# Antibody Fv variants against the BRCT domain of DNA ligase 4

## The starting design

The starting design is an antibody Fv seated on a mostly helical face of the BRCT domain of *Yarrowia lipolytica* DNA ligase 4.

Target sequence: PKGMLFYGKKVYMSTSNMDTVALETQFRAYDALRCLQFGGANLVTDMKDLVVAVAKTEEEAKELRRVSSEQVFPFRVVSIKWVEESWKNGTVEIEDDYPL

Starting design: VH: EVQLLESGGGLVQPGGSLRLSCAASGFTPGYYIESWVRQAPGKGLEWVSSISSYVDFTYYADSVKGRFTISRDNSKNTLYLQMNSLRAEDTAVYYCARINLSFSVSPDELDVWGQGTTVTVSS VL: QAVLTQPASLSASPGASASLTCTLRSGFNAGRKLIYWYQQKPGSPPQYLLRYKSDSVKQQGSGVPSRFSGSKDASANAGILLISGLQSEDEADYYCMILDPYIGVFGGGTKLTVL

Modelled complex:
């Protein structure tokens, strides 16, 4: 069941820049956040021990990849589509298939 | 020409059920919100329910939660509202509406409403 | 407390301008919201007029005259529908709406009388 789909995953997805993205992306991002929350992800506000960061734009992805490369254990940076396809298929998709 | 056409309204007793349909035609593919909005006689507009175009999350007004179910059949390009346990306060004209989330579509596809279908709940 | 507040009625003369306000409840920022406007005449469904967030993020509906426009009043935390050059056919009910984010929230509507 989808209520456990993302259980235990530490996931970061910023909401602070929602006003600056295109309307379609904003709504897709809100849907993705709801999928992560309902799916049991641990949505975190900092990047300590992070497993996956979800980027809304190419610029956000570039900054997140830079931050990831500075970690002892780099986290994966994925597009919103990773969340959407995981939810649709009922199984966590492979992160490396969903870059920006 | 884009069009939304509601059907399925009628007279029903309290506790009864109705299923409303909204057939869509002429739209280009895209990201949109499909919704039901109702208007009681002499009253304003009230959002009833919505469904997203991609992940099929559903949303309901508190006044209808547990009684109404929104659904979509993409093969028929048709939106449904299953209304159960109907009450007198559900009496209204029910509109379906499609709000396009893209700014790059034709103006006639931006925010489209149907003509409405009337639901009367009376003993 | 209602999320969107509109005055119940407004009157204006033909040829004049009308400013219809849509005030957002404390906790919402009108400057950050895309506000939708609808016109409804008796016996007819609502008709989309325009949506407005800012001068760079706005869209007019099909066939809607340019004398209908949107704006904001930041000091009042409100969206505004401006109708210039009022004509008798502009007499109607006008509703504002926001998405939060998938839940539509309508104002109570303003009845505009042109006399």
């Amino acid at each position: 069941p989808k209520g456990m789909l993302f259980y235990g995953k530490k996931v970061y997805m910023s909401t602070s820049n929602m006003d600056t993205v295109a309307l379609e992306t904003q709504f897709r991002a809100y849907d993705a956040l709801r999928c992560l929350q309902f799916g049991g992800a641990n949505l975190v506000t900092d990047m300590k021990d992070l497993v996956v960061a979800v980027a809304k734009t190419e610029e956000e992805a570039k900054e997140l990849r830079r931050v990831s490369s500075e970690q002892v254990f780099p986290f994966r940076v994925v597009s919103i589509k990773w969340v959407e396809e995981s939810w649709k298929n009922g199984t966590v998709e492979i992160e490396d298939d969903y870059p920006l | 020409e884009v069009q939304l056409l509601e059907s399925g309204g009628g007279l029903v007793q309290p506790g009864g059920s109705l299923r409303l349909s909204c057939a869509a035609s002429g739209f280009t593919p895209g990201y949109y919100i499909e919704s039901w909005v109702r208007q009681a006689p002499g009253k304003g507009l009230e959002w009833v329910s919505s469904i997203s175009s991609y992940v099929d999350f559903t949303y309901y007004a508190d006044s209808v939660k547990g009684r109404f179910t929104i659904s979509r059949d993409n093969s028929k390009n048709t939106l449904y509202l299953q209304m159960n346990s109907l009450r007198a306060e559900d009496t209204a004209v029910y509109y379906c509406a499609r709000i396009n989330l893209s700014f790059s579509v034709s103006p006639d596809e931006l925010d489209v409403w149907g003509q409405g279908t009337t639901v009367t709940v009376s003993s | 407390q209602a999320v969107l507040t509109q005055p119940a009625s407004l009157s204006a003369s033909p040829g004049a301008s009308a400013s219809l306000t849509c005030t957002l409840r404390s906790g919402f920022n009108a400057g950050r919201k895309l506000i939708y406007w609808y016109q409804q005449k008796p016996g007819s469904p609502p008709q989309y007029l325009l949506r407005y967030k800012s001068d760079s993020v706005k869209q007019q509906g099909s066939g809607v005259p340019s004398r209908f426009s949107g704006s904001k009043d930041a000091s009042a935390n409100a969206g505004i529908l401006l109708i210039s050059g009022l004509q008798s056919e502009d007499e109607a009910d006008y509703y504002c709406m926001i998405l939060d984010p998938y839940i539509g929230v309508f104002g109570g509507g303003t009845k505009l009388t042109v006399l």

Numbering is sequential along each chain, and antibody residues are marked heavy or light. Both chains surround target Phe27. CDR-H2 forms hydrogen bonds to target Asp31 and Arg34 and covers Cys35 and Trp87, while CDR-H3 and CDR-L1 meet target Leu23. All structures and binding effects described here, however plausible, are computed predictions rather than measurements.

Each trial makes one edit to the working design, the best variant so far, and is compared with it.

## CDR-H3, CDR-L3 and CDR-H2 along the target helix

Trial 1 makes heavy p.Phe103Glu in CDR-H3, where the phenylalanine rests against target Leu23. The variant ranks better and becomes the working design. Glutamate only grazes Leu23, so added contact does not explain the gain. This may be an exposed position that suits a charged group better than a hydrophobic ring.

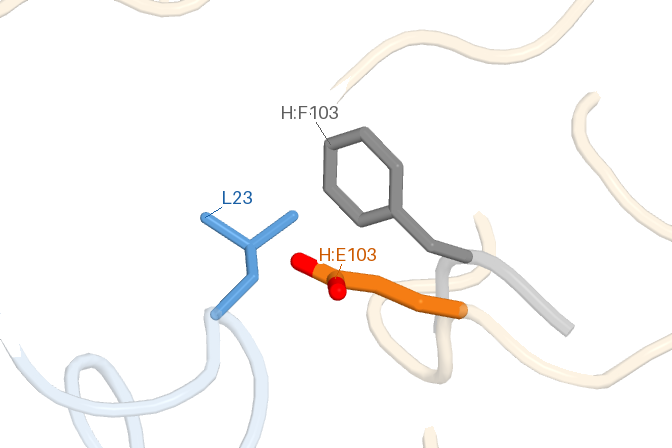
Heavy p.Phe103Glu beside target Leu23, with the old side chain gray, the new one orange and target residues blue. Here and below, any dashes link polar atoms that lie close in one sampled model; the text counts only contacts that most of the models share.

Trial 2 introduces light p.Tyr102Ile in CDR-L3. The tyrosine lies against target Phe27 and Asp31, hydrogen bonding to Asp31 and the Phe27 backbone. The ranking is about the same, and the edit is not kept. Isoleucine gives up these bonds but contacts Phe27 and Tyr30, so nonpolar packing may offset the loss.

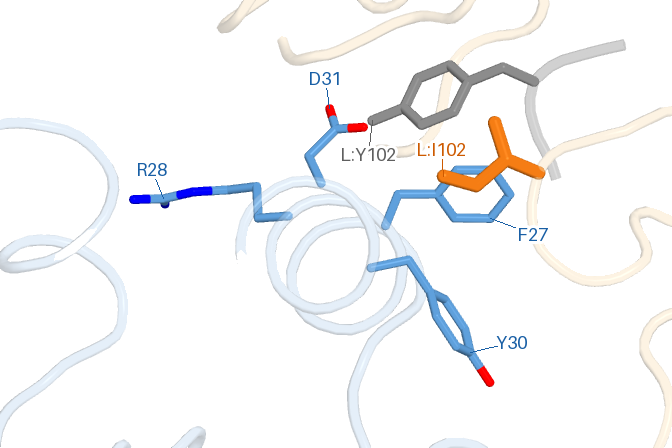
Light p.Tyr102Ile with target Phe27, Arg28, Tyr30 and Asp31.

In trial 3, heavy p.Phe57Tyr adds a hydroxyl to a CDR-H2 ring that touches target Arg34, Cys35 and Trp87. It ranks worse, and phenylalanine stays. Tyrosine retains only Arg34, and heavy Tyr59 loses its hydrogen bond to that arginine. The hydroxyl probably fits poorly against the nonpolar cysteine and tryptophan.

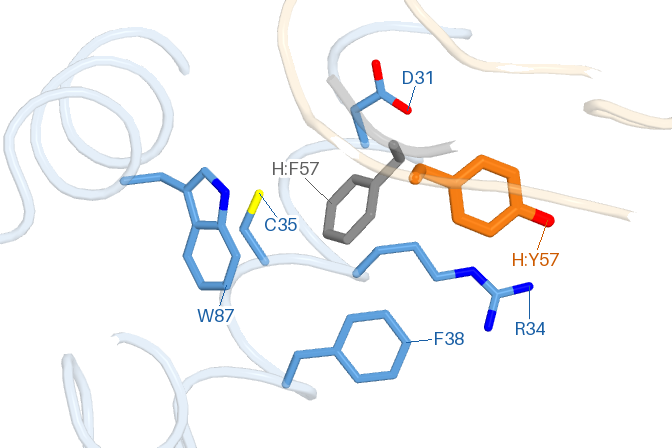
Heavy p.Phe57Tyr near target Arg34, Cys35 and Trp87.

Trial 4 tests heavy p.Leu101Glu in CDR-H3. The leucine contacts target Leu23, Glu24 and Phe27, and its backbone bonds to that of Glu24. This variant ranks far worse and is dropped. No reliable placement of the antibody emerges, so new contacts cannot be described. A plausible cause is the cost of burying a negative charge among hydrophobic residues and beside another glutamate.

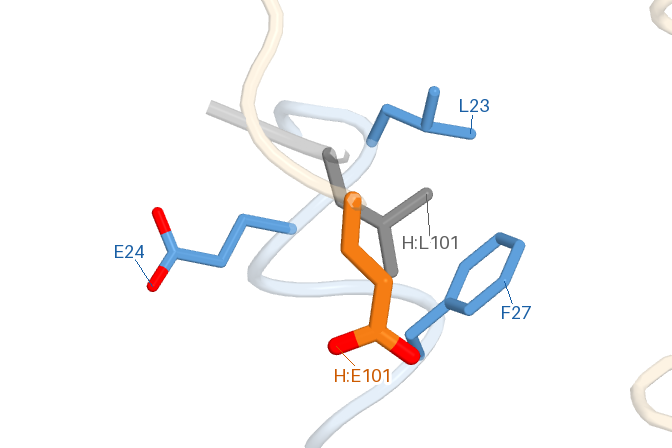
Heavy p.Leu101Glu with target Leu23, Glu24 and Phe27.

Trial 5, light p.Tyr102His, replaces the tyrosine that bonds to target Asp31 and the Phe27 backbone. The result ranks better and is carried forward. Histidine preserves both hydrogen bonds and also reaches target Tyr30. It seems to combine tyrosine's polar interactions with the packing seen for isoleucine, although contacts also shift in other loops.

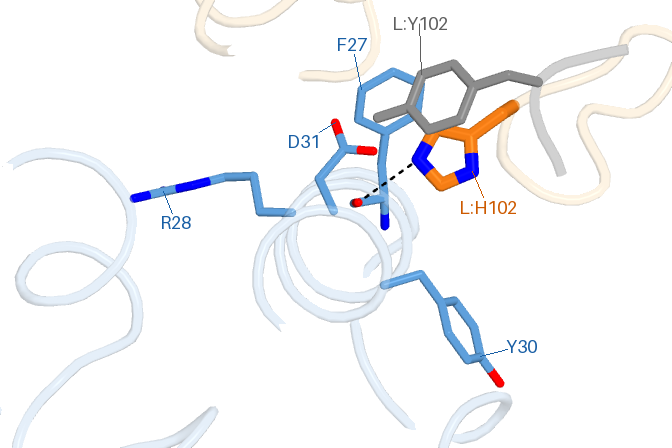
Light p.Tyr102His with target Phe27, Arg28, Tyr30 and Asp31.

## CDR-L3 beside target Phe27 and Tyr30

Trial 6 applies light p.Pro101Gly to a proline nestled against target Gln26, Phe27 and Tyr30. The design ranks worse, so the edit is set aside. Glycine makes only faint contact with Phe27. Removing the ring likely costs both packing surface and loop rigidity.

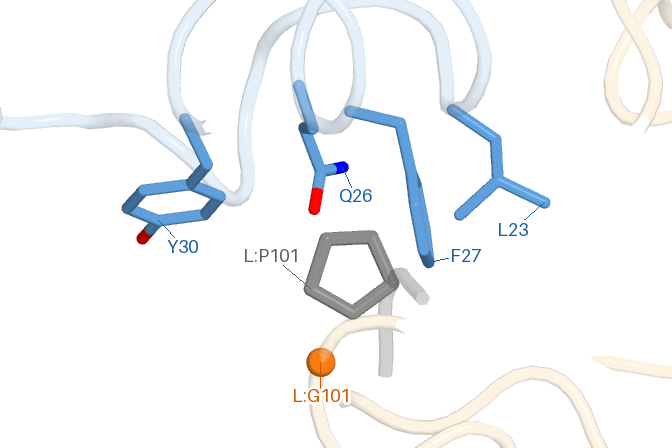
Light p.Pro101Gly near target Leu23, Gln26, Phe27 and Tyr30.

In trial 7, light p.Pro101Ile puts a branched side chain in place of the same proline, next to target Gln26, Phe27 and Tyr30. It ranks worse, and proline remains. Isoleucine holds only Tyr30. Together with glycine, this suggests that proline's compact shape or constrained backbone matters more than hydrophobic bulk.

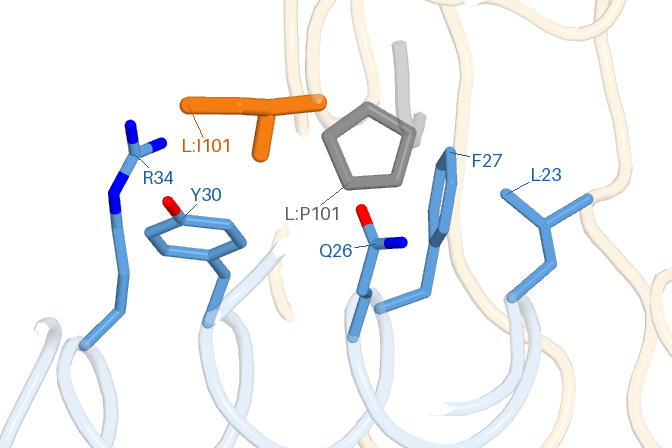
Light p.Pro101Ile near target Gln26, Phe27, Tyr30 and Arg34.

## CDR-H2 over target Cys35 and Trp87

Trial 8 makes heavy p.Val55Ala, shortening a side chain that meets target Asp31, Cys35 and Trp87. The variant ranks worse and is not retained. Alanine scarcely reaches Cys35 and Trp87, probably leaving this nonpolar patch underfilled.

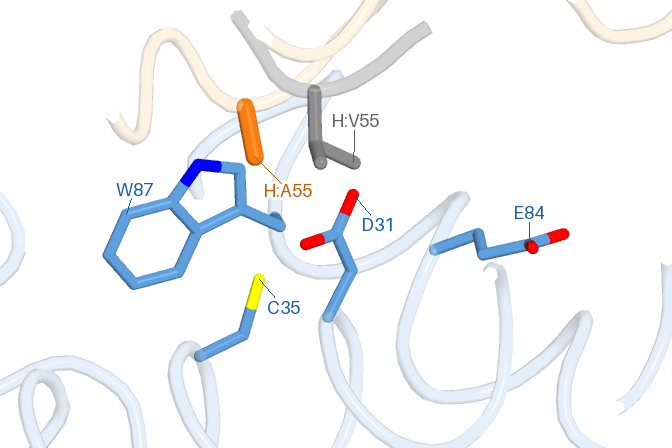
Heavy p.Val55Ala with target Asp31, Cys35, Glu84 and Trp87.

Trial 9 repeats heavy p.Phe57Tyr, now with light His102 present. Here the phenylalanine touches target Asp31, Arg34, Cys35, Phe38 and Trp87. Again the edit ranks worse and is dropped. Tyrosine keeps only Arg34 and Cys35. Trp87 contact disappears in both backgrounds, supporting the inference that the hydroxyl disrupts aromatic packing.

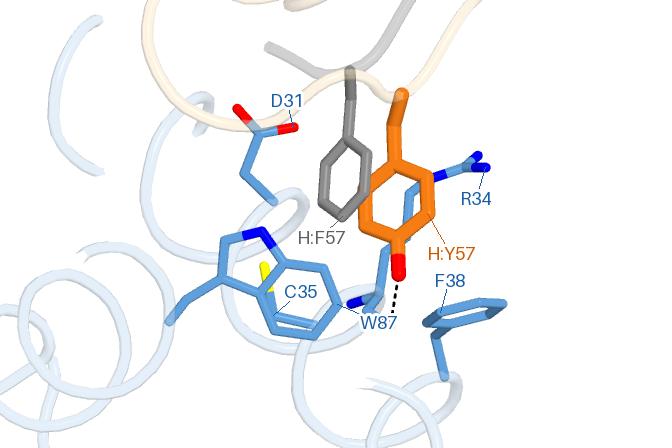
Heavy p.Phe57Tyr with target Asp31, Arg34, Cys35, Phe38 and Trp87.

## CDR-L1 and CDR-H3 around target Asp19 and Leu23

Trial 10 introduces light p.Leu34Tyr in CDR-L1, where leucine leans on target Leu23. The ranking is essentially unchanged, and leucine stays. Tyrosine touches the same residue, while gains and losses elsewhere appear to cancel.

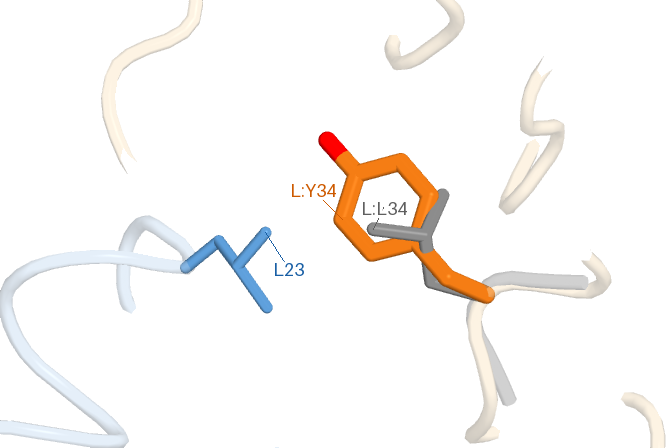
Light p.Leu34Tyr beside target Leu23, with the old binder superimposed on the new pose.

Trial 11 tests heavy p.Leu101His at the leucine contacting target Leu23, Glu24 and Phe27. It ranks about level with the working design and is not adopted. Histidine maintains contact with all of them. Unlike glutamate, it is usually neutral and offers a flat ring, which may explain why it is tolerated.

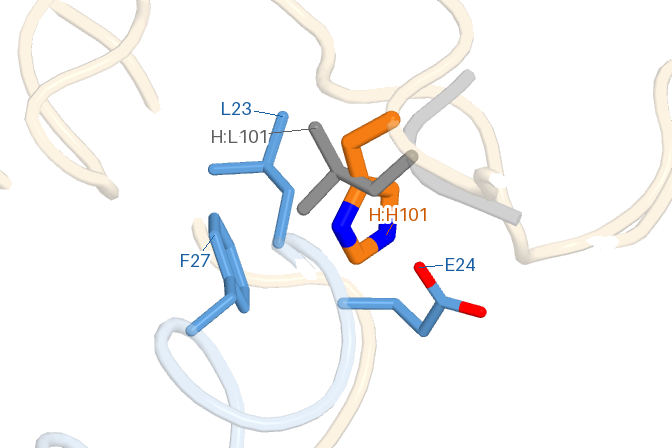
Heavy p.Leu101His with target Leu23, Glu24 and Phe27.

In trial 12, light p.Arg32Thr replaces a CDR-L1 arginine that forms a salt bridge with target Asp19. The two designs rank about equally, and arginine is retained. Threonine still touches Asp19 but cannot pair charges with it. The bridge seems to contribute little, as is common where water competes for charged groups.

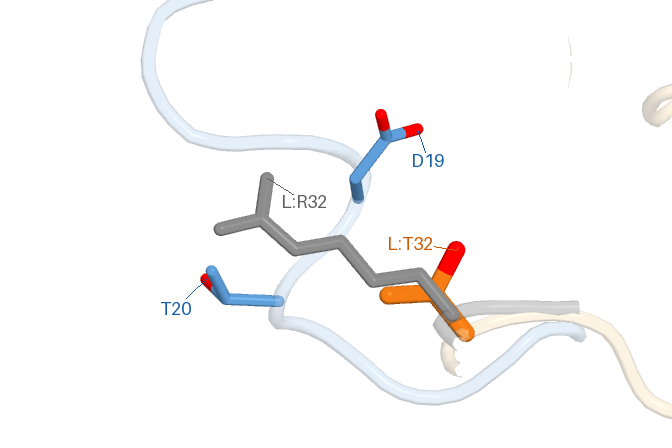
Light p.Arg32Thr near target Asp19 and Thr20.

Trial 13, heavy p.Glu103Asp, shortens the glutamate that now rests on target Ala22. The ranking holds steady, and the working design keeps glutamate. Aspartate merely brushes target Leu23. The similar standing of the two acids suggests that polarity or charge matters more here than a particular contact.

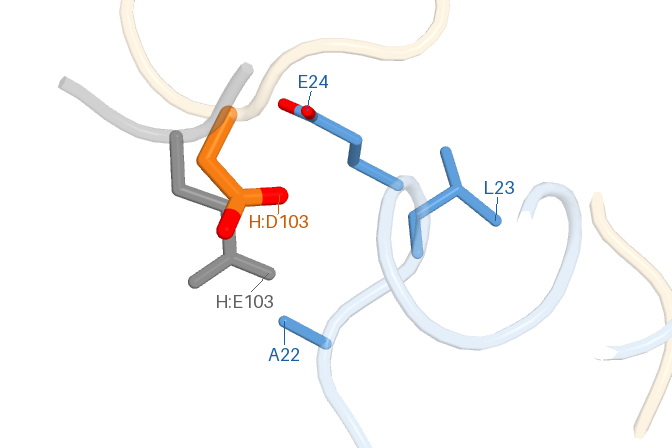
Heavy p.Glu103Asp near target Ala22, Leu23 and Glu24.

## CDR-H2 around target Asp31

Trial 14 makes heavy p.Val55Pro at the valine lying against target Asp31, Cys35 and Trp87. This ranks worse, leaving valine in place. Proline keeps Asp31 and Cys35 but loses Trp87, and heavy Tyr54 trades its hydrogen bond to target Glu85 for one to the Lys88 backbone. As with alanine, poorer coverage of Trp87 is a likely cause, perhaps compounded by a change in loop shape.

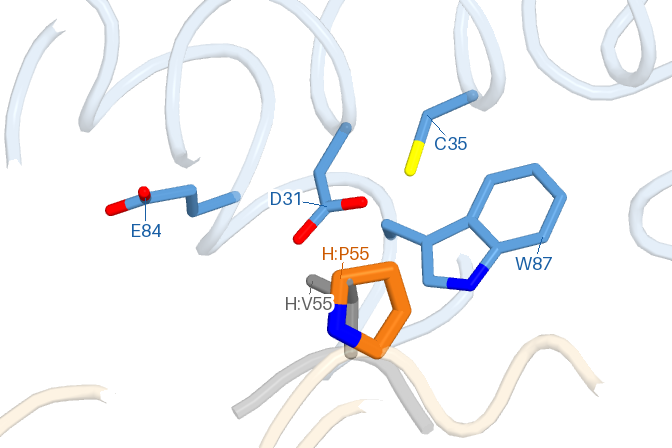
Heavy p.Val55Pro with target Asp31, Cys35, Glu84 and Trp87.

Trial 15 applies heavy p.Ser52Gly to a serine that touches target Phe27 and hydrogen bonds to Asp31. The variant ranks better and becomes the working design. Glycine loses the bond and only skims Phe27, so the contacts do not account for the improvement. Extra room or backbone freedom may let the loop settle more comfortably.

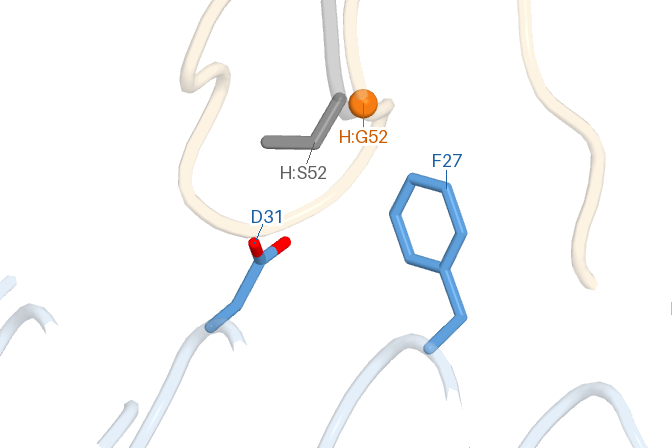
Heavy p.Ser52Gly beside target Phe27 and Asp31.

## The whole interface

The best design overall carries heavy p.Ser52Gly, heavy p.Phe103Glu and light p.Tyr102His. It ranks far better than the starting design, and its interface is predicted with moderate confidence.

Final design: VH: EVQLLESGGGLVQPGGSLRLSCAASGFTPGYYIESWVRQAPGKGLEWVSSIGSYVDFTYYADSVKGRFTISRDNSKNTLYLQMNSLRAEDTAVYYCARINLSESVSPDELDVWGQGTTVTVSS VL: QAVLTQPASLSASPGASASLTCTLRSGFNAGRKLIYWYQQKPGSPPQYLLRYKSDSVKQQGSGVPSRFSGSKDASANAGILLISGLQSEDEADYYCMILDPHIGVFGGGTKLTVL

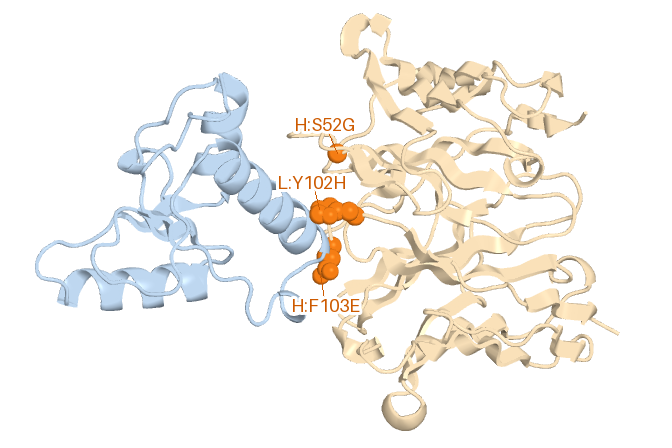
The final complex, with the target pale blue, the binder pale orange and side chains that differ from the start as orange spheres.

The predictions favor a binder that fits closely over two hydrophobic areas of this target. Around target Leu23, Phe27 and Tyr30, they favor leucine or histidine at heavy 101, proline at light 101, and at light 102 a histidine that both packs and hydrogen bonds. Over target Cys35 and Trp87, they favor valine at heavy 55 and phenylalanine at heavy 57, both reaching the tryptophan.

Glycine is preferred to serine at heavy 52, and an acidic side chain to phenylalanine at heavy 103, while light 32 and light 34 tolerate the replacements tried. For predicted binding, the changes to avoid are glutamate at heavy 101 above all, tyrosine at heavy 57, alanine or proline at heavy 55, and glycine or isoleucine at light 101.